Side-chain preferences of a nanobody against the lactose-specific EIIA component

A glutamate, set on a helix beside a leucine and an isoleucine, places a negative charge against a hydrophobic patch on the target, the lactose-specific EIIA component of the PTS system from Bacillota. The binder is a nanobody of 119 residues, numbered sequentially rather than by an antibody scheme. All structures and outcomes described here are model predictions, and none comes from an experiment.

Target sequence: MTREELELTTIEIVAFAGDARSKYLGALEAANKGDFNKAEELIEEGNECIQEAHKTQTSMIQAEAAGEKIDVGFLVVHAQDHLMTVMLLRDLVKNFINLYKKCN

Starting nanobody: EVQLLESGGGEVQPGGSLRLSCAASGFTYKRSIQSWYRQAPGKQREWVSHILSASSIIYAESVKGRFTISRDNAKNTLYLQMSSLRAEDTAVYYCARRAEIGGRIILVWGQGTLVTVKP

Predicted structure:
């Protein structure tokens, strides 16, 4: 990968992960207010964002496995941190939604 | 086929303003990060700004508060509104966007548009 390709790719992961995080937190706010239809819409939007981040990450992994040199720096590590934390949030968001539904 | 086409460059006095446009065609991704870069004579290309959505916008520190990135989804066009221009902003400005071609993620670049800020 070129330097610019790596930089834009890692920034894209951070941006998609950030968007997904905002969508999931917004879904929890909507569910807390009882608007479960909006919560589901926001979860779907967040899932689309995280799919894009995953696809971008997968292409980097495949390039490295095929023998391409990936110049790993702090920006790449930071992108992985954002993606991993938002993946955890994705796994938890439906559990919180279910709790809100049980509490009315 | 994917294409990016920049326009709006020109000569301007210090403190002046310009608006750059980048028309996109042939992209199949619903959402991708879109960016502006610039390259001054004799220097490496440097990042200026990116946009993924209205809530996901970042600027390089050197242009923060003076440049505004925006997007018109209906026209599939990216914009860079530049104000308070300085001599150090003189560069060829490029837009860039991710595409998937042949199963690989490729960064697509436009041809560039020259911005000259006269001393």
């Amino acid at each position: 990968m070129t330097r610019e390709e790596l930089e834009l790719t890692t920034i894209e992961i951070v941006a998609f992960a950030g968007d997904a995080r905002s969508k999931y937190l917004g879904a929890l706010e909507a569910a807390n207010k009882g608007d479960f239809n909006k919560a589901e819409e926001l979860i779907e939007e967040g899932n689309e964002c995280i799919q894009e981040a995953h696809k971008t990450q997968t292409s980097m992994i495949q390039a490295e496995a095929a023998g391409e040199k990936i110049d790993v720096g702090f920006l790449v590590v930071h992108a992985q941190d954002h993606l991993m934390t938002v993946m955890l949030l994705r796994d938890l968001v439906k559990n919180f939604i279910n709790l809100y539904k049980k509490c009315n | 086929e994917v294409q990016l086409l920049e326009s709006g460059g020109g000569e301007v006095q210090p403190g002046g303003s310009l608006r750059l446009s980048c028309a996109a065609s042939g992209f199949t991704y619903k959402r991708s990060i879109q960016s502006w870069y610039r390259q001054a004579p004799g220097k490496q290309r440097e990042w200026v700004s990116h946009i993924l959505s209205a809530s996901s916008i970042i600027y390089a520190e050197s242009v923060k508060g003076r440049f505004t990135i925006s997007r018109d989804n209906a026209k599939n066009t990216l914009y860079l509104q530049m104000s308070s221009l300085r001599a150090e902003d003189t560069a060829v400005y490029y837009c860039a966007r991710r595409a998937e071609i042949g199963g690989r993620i490729i960064l697509v670049w436009g041809q560039g548009t020259l911005v000259t800020v006269k001393p």

In the starting complex this glutamate, target Glu12, forms a salt bridge with Arg98 of the binder's CDR3. Binder Ile33, in CDR1, lies against target Leu8, Ile11 and Glu12, while CDR2 follows the helix toward target Asp19. In the other direction, binder Leu107 and Trp109 meet target Glu4.

The first design combines Ile33Asn, Ser35Ile and Leu107Asn, and is predicted to bind worse than the start, which remains the current lead. Binder Ile33 and Leu107 both cover target Leu8, which Ser35 only grazes. The variant cannot be placed reliably. Polar asparagines probably suit this patch poorly, but the three mutations cannot be judged separately.

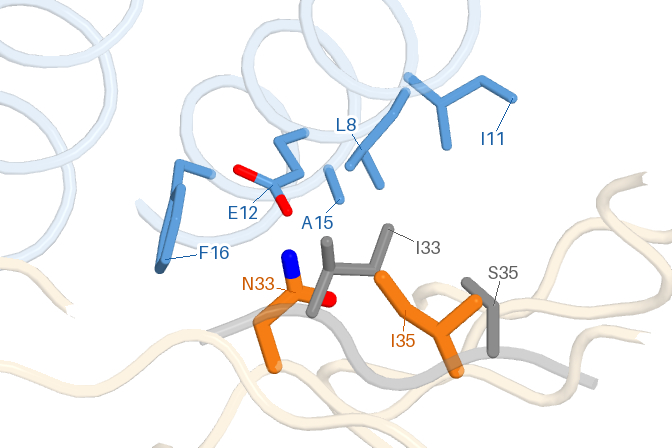
Ile33Asn and Ser35Ile near target Leu8, Ile11 and Glu12, with old side chains in gray, new ones in orange and target residues in blue. Each close-up shows one of several predicted models, with close polar atoms joined by dashes; the discussion ignores those that don't recur across predictions.

Leu107Ile is predicted to bind better and becomes the current lead. Isoleucine rests on target Glu4, Glu5 and Leu8, just as leucine does. Hydrogen bonds appear elsewhere, from binder Ser55 and Ser56 to target Asp19 and from binder Glu100 to target Ser59. Branching closer to the backbone may therefore help seat the whole nanobody.

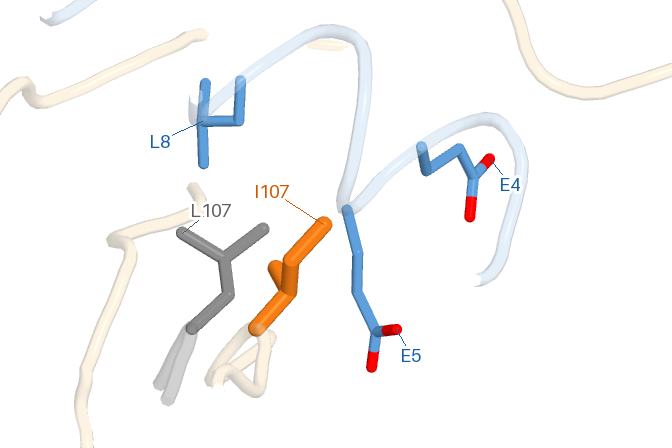
Leu107Ile beside target Glu4, Glu5 and Leu8.

With Ile33Leu, Ser55Thr and Gly103Arg, the design ranks higher, and all three are carried forward. Binder Leu33 retains the packing on target Leu8, Ile11 and Glu12 and a backbone hydrogen bond to Glu12. Binder Thr55 preserves the hydrogen bond to target Asp19. In CDR3, Arg103 brushes target Ser59, Gln62, Ala63 and Ala66, where glycine makes no lasting contact. Added positive charge may suit this acidic surface, although no single mutation can take the credit.

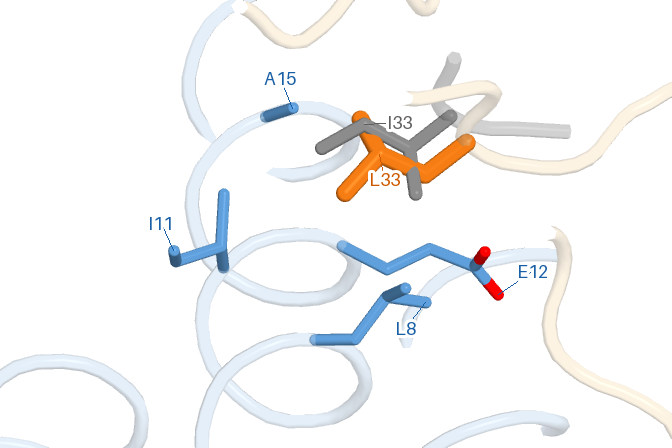
Ile33Leu with target Leu8, Ile11, Glu12 and Ala15.

Ile58Gly, Glu100Asp and Arg103Gly together are predicted to destabilize the complex and are not kept. The glycines give up light contacts, with target Ile11 for binder position 58 and around target Gln62 for position 103. Binder Asp100, a carbon shorter than glutamate, no longer bonds to target Ser59. Binder Leu33 and Ser56 also lose their hydrogen bonds to target Glu12 and Asp19, and new packing by binder Arg31 and Arg98 apparently fails to compensate.

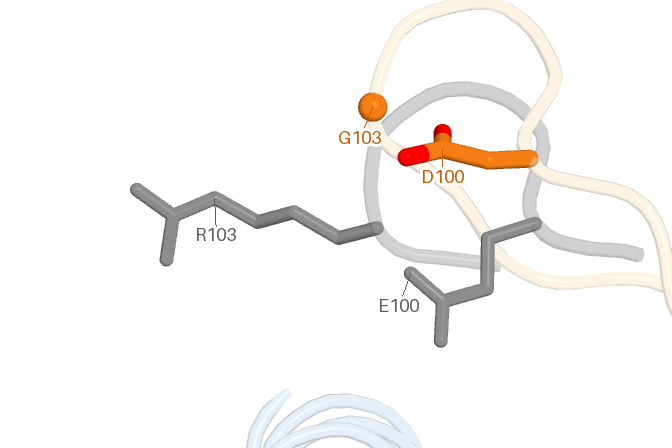
Arg103Gly and Glu100Asp, with the old binder laid onto the new pose.

A design carrying Leu33Phe, Arg98Ser and Ile107Thr ranks far lower. In the current lead, binder Arg98 lies along target Leu8 and Thr9, pairs with Glu12 and hydrogen-bonds to target Thr56, while binder Leu33 and Ile107 also meet Leu8. The variant has no dependable pose. Added bulk, lost charge and reduced hydrophobic surface could each contribute.

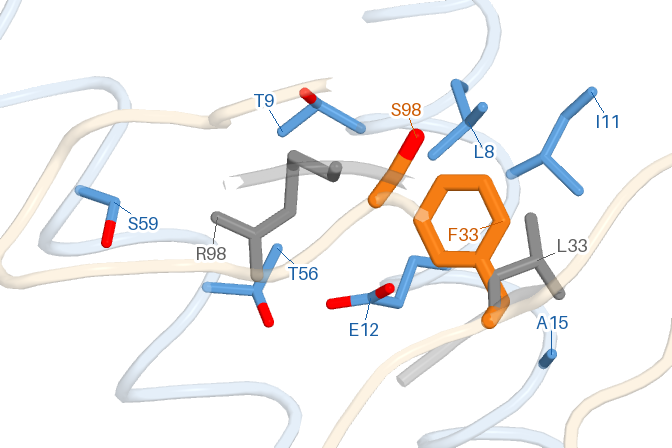
Leu33Phe and Arg98Ser laid onto the earlier design's pose, near target Leu8, Ile11, Glu12 and Thr56.

Arg98Tyr alone is predicted to be severely damaging. The model finds no convincing placement for this nanobody. Tyrosine can pack and donate a hydrogen bond, but it cannot replace arginine's salt bridge to target Glu12, which suggests that the charge matters.

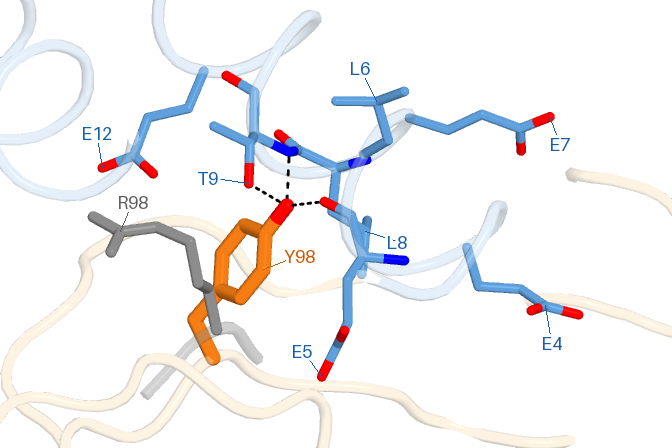
Arg98Tyr near target Glu5, Leu8, Thr9 and Glu12.

Ile58Gly, now on its own, is predicted to bind much worse. The light touch of binder Ile58 on target Ile11 disappears, along with the backbone bond from binder Leu33 to target Glu12 and the packing of binder Ile107 on target Glu4. Binder Tyr29 gains a hydrogen bond to target Glu52. Glycine may loosen the end of CDR2, though the contacts do not explain why it costs more alone than in the earlier combination.

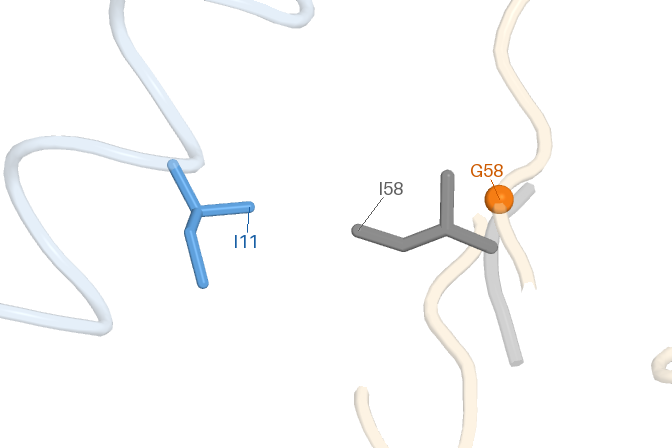
Ile58Gly beside target Ile11.

Ile107Leu restores the starting residue and ranks far below the current lead. Isoleucine's fit against target Glu4, Glu5 and Leu8 gives way to an uncertain pose. This agrees with the earlier preference for isoleucine. Since leucine does pack there in the starting design, the size of the penalty probably depends on the mutations adopted in between.

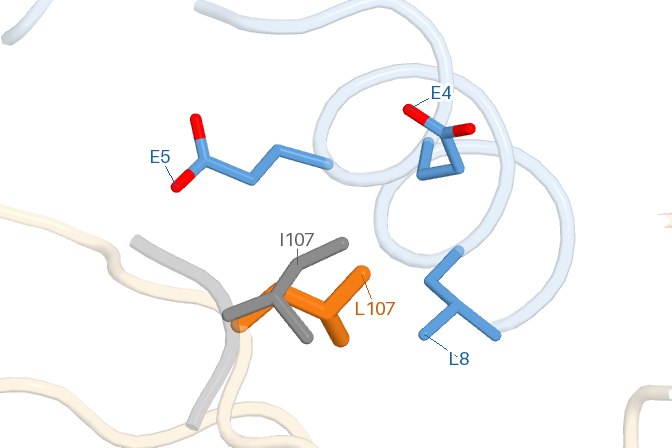
Ile107Leu with target Glu4, Glu5 and Leu8.

Arg98Leu is predicted to destabilize the complex greatly, and no reliable arrangement of the chains emerges. Leucine might imitate the aliphatic stem that arginine lays on target Leu8 and Thr9, but it offers no polar group to target Glu12 or Thr56. Hydrophobic packing alone seems insufficient here.

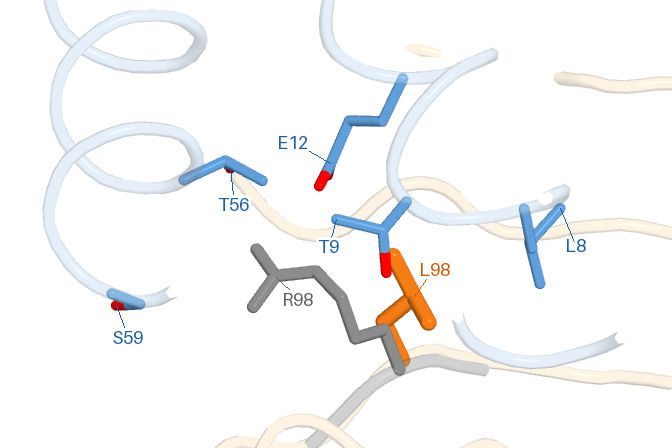
Arg98Leu among target Leu8, Thr9, Glu12, Thr56 and Ser59.

The Arg104Tyr design is predicted to bind worse. Binder Arg104 only just reaches target Glu68, in a loop, and tyrosine finds no steady partner. Opposite charges attract without close packing, which may be why such a marginal contact counts.

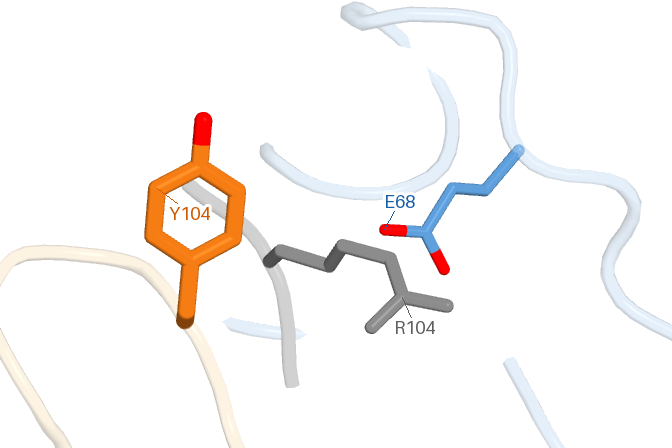
Arg104Tyr near target Glu68.

Arg103Pro is predicted to be tolerated, ranking about level with the current lead, which keeps its arginine. Glancing contacts with target Ser59, Gln62, Ala63 and Ala66 are exchanged for packing of the proline ring on Ala66. A positive charge thus appears dispensable at this binder position.

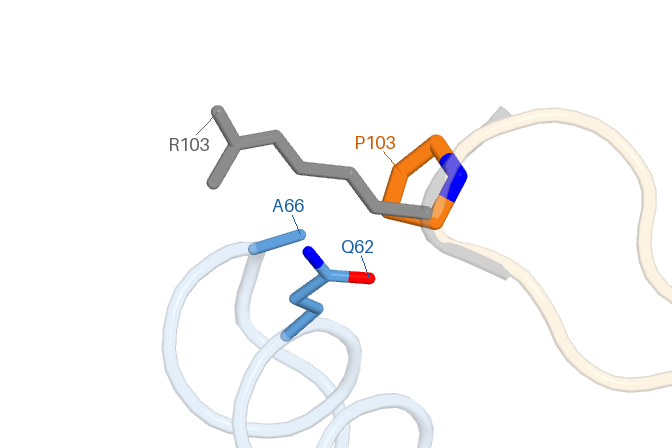
Arg103Pro beside target Gln62 and Ala66.

With Arg98Thr, the nanobody is predicted to bind far worse, and its position on the target is unresolved. Threonine is short and neutral, and is unlikely to span target Glu12 and Thr56 as arginine does. Aromatic, aliphatic and small polar replacements fare alike, pointing to a need for both reach and charge.

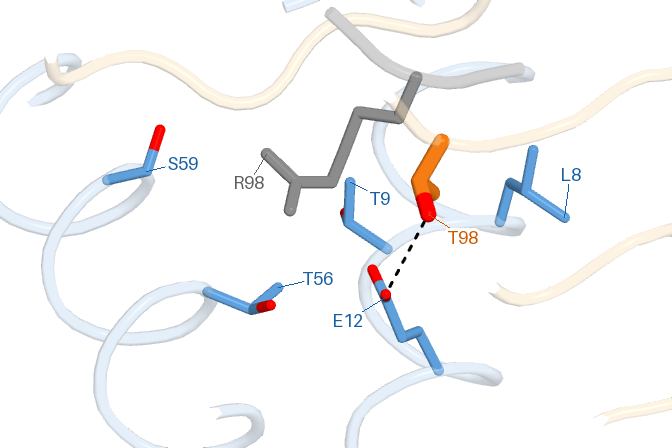
Arg98Thr with target Leu8, Thr9, Glu12, Thr56 and Ser59.

Ile107Arg ranks lower than the current lead. The new arginine keeps contact with target Leu8 and forms a salt bridge to Glu12, but isoleucine's packing on target Glu4 and Glu5 is gone and the nanobody sits differently. An attractive ion pair apparently does not repay the loss of the original fit.

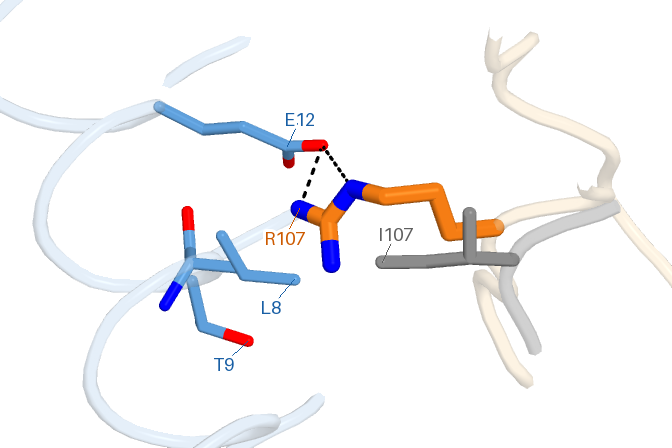
Ile107Arg near target Leu8, Thr9 and Glu12, with the old binder laid onto the new pose.

Ser32Pro, in CDR1, is predicted to be highly damaging. Serine merely skims target Glu12, and proline makes no stable contact. The larger changes lie elsewhere: binder Leu33 loses its backbone bond to Glu12, and binder Ser53 and Thr55 release target Asp19. Proline restricts the backbone and lacks an amide hydrogen, so it may distort CDR1 and displace neighbouring CDR2.

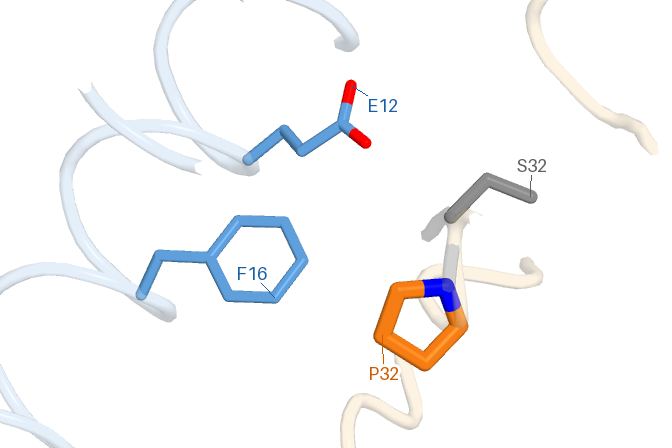
Ser32Pro near target Glu12 and Phe16.

Lys30Ser, also in CDR1, is predicted to be advantageous and joins the current lead. Neither lysine nor serine touches the target consistently, so the contacts leave this gain unexplained.

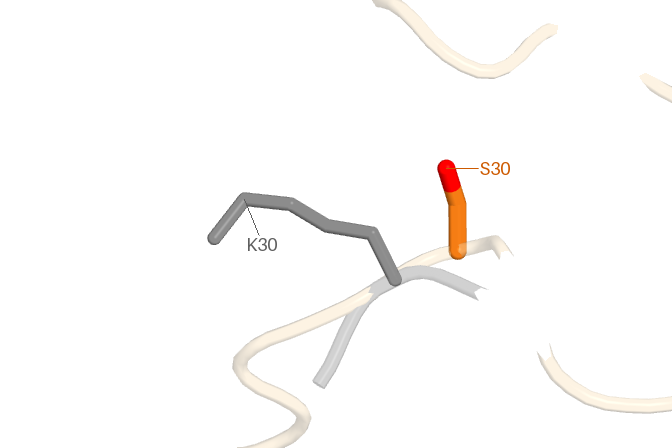
Lys30Ser in the binder, with no target residue close enough to be drawn.

The combination of Ser56Thr, Arg103Leu and Arg104Leu ranks much lower. Binder Thr56 packs against target Ala15 and Asp19 and still bonds to Asp19, but lacks serine's hydrogen bond to the Ala15 backbone. Binder Leu103 keeps target Gln62 and loses Ala66, while binder Leu104 reduces the salt bridge with target Glu68 to simple packing. Binder Thr55 lets go of Asp19 as binder Tyr37 gains a bond to target Glu7. The lost polar interactions are a plausible cause, though their shares are unknown.

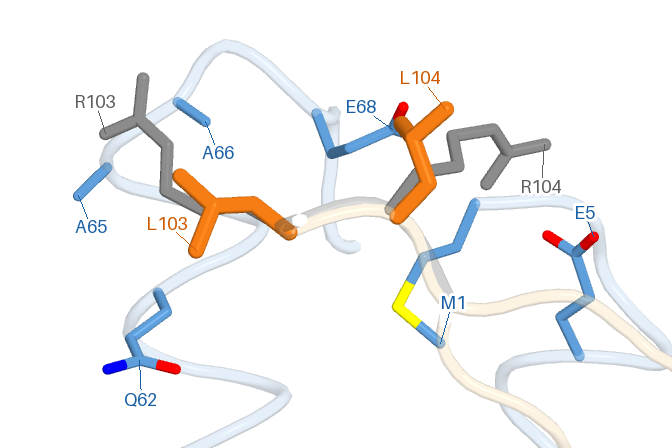
Arg103Leu and Arg104Leu near target Gln62, Ala65, Ala66 and Glu68.

Tyr29Phe, Gln34Met and Ile106Thr together are predicted to stabilize the complex and are adopted. Binder positions 29 and 34 have no persistent target contact before or after, and position 106 stays at the fringe of target Glu5. The effect seems indirect, as binder Ser56 gains packing on target Ala15 and binder Arg98 on target Leu8 and Glu12. The backbone bond from binder Leu33 to Glu12 is lost, so its absence alone is unlikely to explain the earlier setbacks.

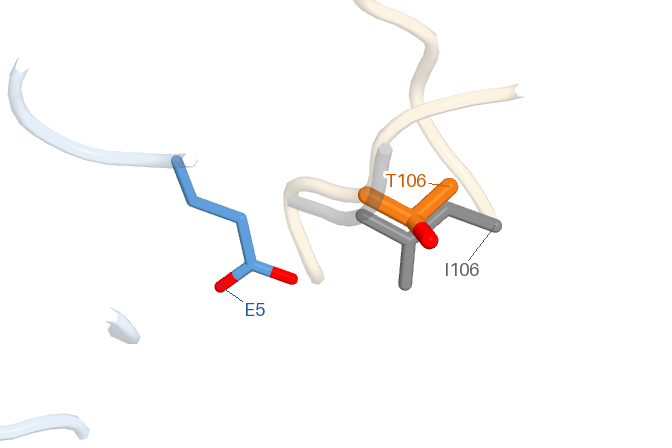
Ile106Thr beside target Glu5.

A design with Arg98His, Ile105Phe and Ile107Val is predicted to bind far worse. In the current lead, binder Arg98 pairs with target Glu12 and now bonds to target Ser59. Binder Ile105 nestles among target Met1, Glu5, Ser59 and Met60, and binder Ile107 covers target Glu4, Glu5 and Leu8. The variant yields no trustworthy pose. Replacing arginine with a mostly neutral histidine could suffice, leaving the effects of the other two mutations open.

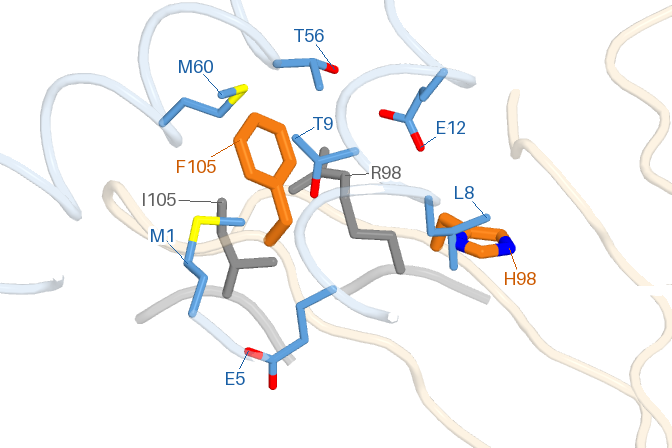
Ile105Phe and Arg98His laid onto the earlier design's pose, near target Met1, Glu5, Glu12 and Met60.

Ser53His, Arg98Thr and Glu100Leu jointly rank far lower. They replace the binder side chains that bond to target Asp19, Glu12 and Ser59, and the new contacts cannot be assigned with confidence. Arg98Thr is already strongly unfavorable alone in an earlier lead, so little can be inferred about its companions.

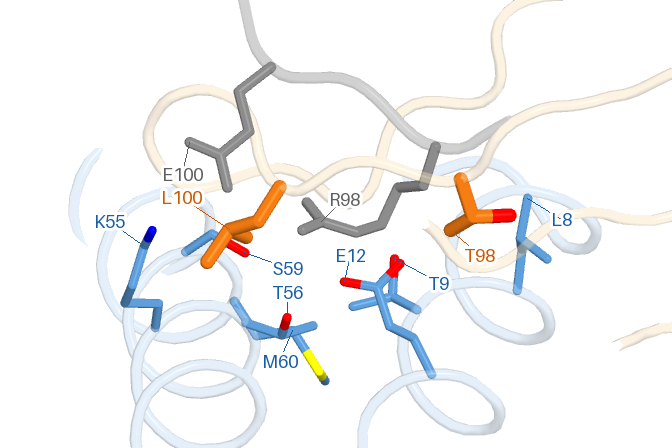
Arg98Thr and Glu100Leu laid onto the earlier design's pose, near target Glu12, Lys55, Thr56 and Ser59.

The best design overall is the lead established by Tyr29Phe, Gln34Met and Ile106Thr, which also carries Lys30Ser, Ile33Leu, Ser55Thr, Gly103Arg and Leu107Ile. It is predicted to bind far better than the start, and its interface is modelled with confidence.

Final nanobody: EVQLLESGGGEVQPGGSLRLSCAASGFTFSRSLMSWYRQAPGKQREWVSHILSATSIIYAESVKGRFTISRDNAKNTLYLQMSSLRAEDTAVYYCARRAEIGRRITIVWGQGTLVTVKP

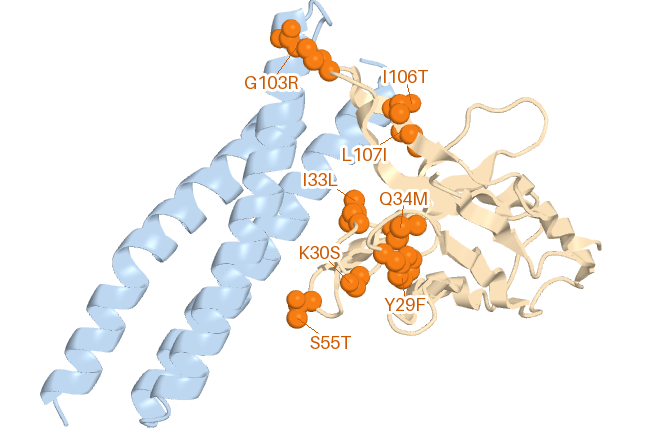
The whole final complex, with the target in pale blue, the binder in pale orange and side chains that differ from the start as orange spheres.

The predictions favor, above all, an arginine at binder position 98, with its stem on target Leu8 and Thr9 and its charged tip at Glu12. Around it they favor aliphatic side chains: binder Ile107, in preference to leucine or arginine, on target Glu4, Glu5 and Leu8, and binder Leu33 and Ile58 on target Ile11. In the final model, binder His50 also meets Ile11, binder Leu52 covers target Ala15 and Phe16, and binder Ile105 reaches target Met1 and Met60, though none of these is tested alone.

Toward target Asp19, the favored design presents small hydroxyl side chains at binder positions 53, 55 and 56, and it reaches target Ser59 with binder Glu100. At the acidic rim, binder Arg31, Arg45 and Arg104 pair with target Glu52, Glu4 and Glu68 respectively, while binder position 103 accepts arginine or proline. The predictions argue against replacing binder Arg98, removing the charge of Arg104, or placing proline at position 32 or glycine at position 58, where residues with little direct contact appear to hold the binding loops in place.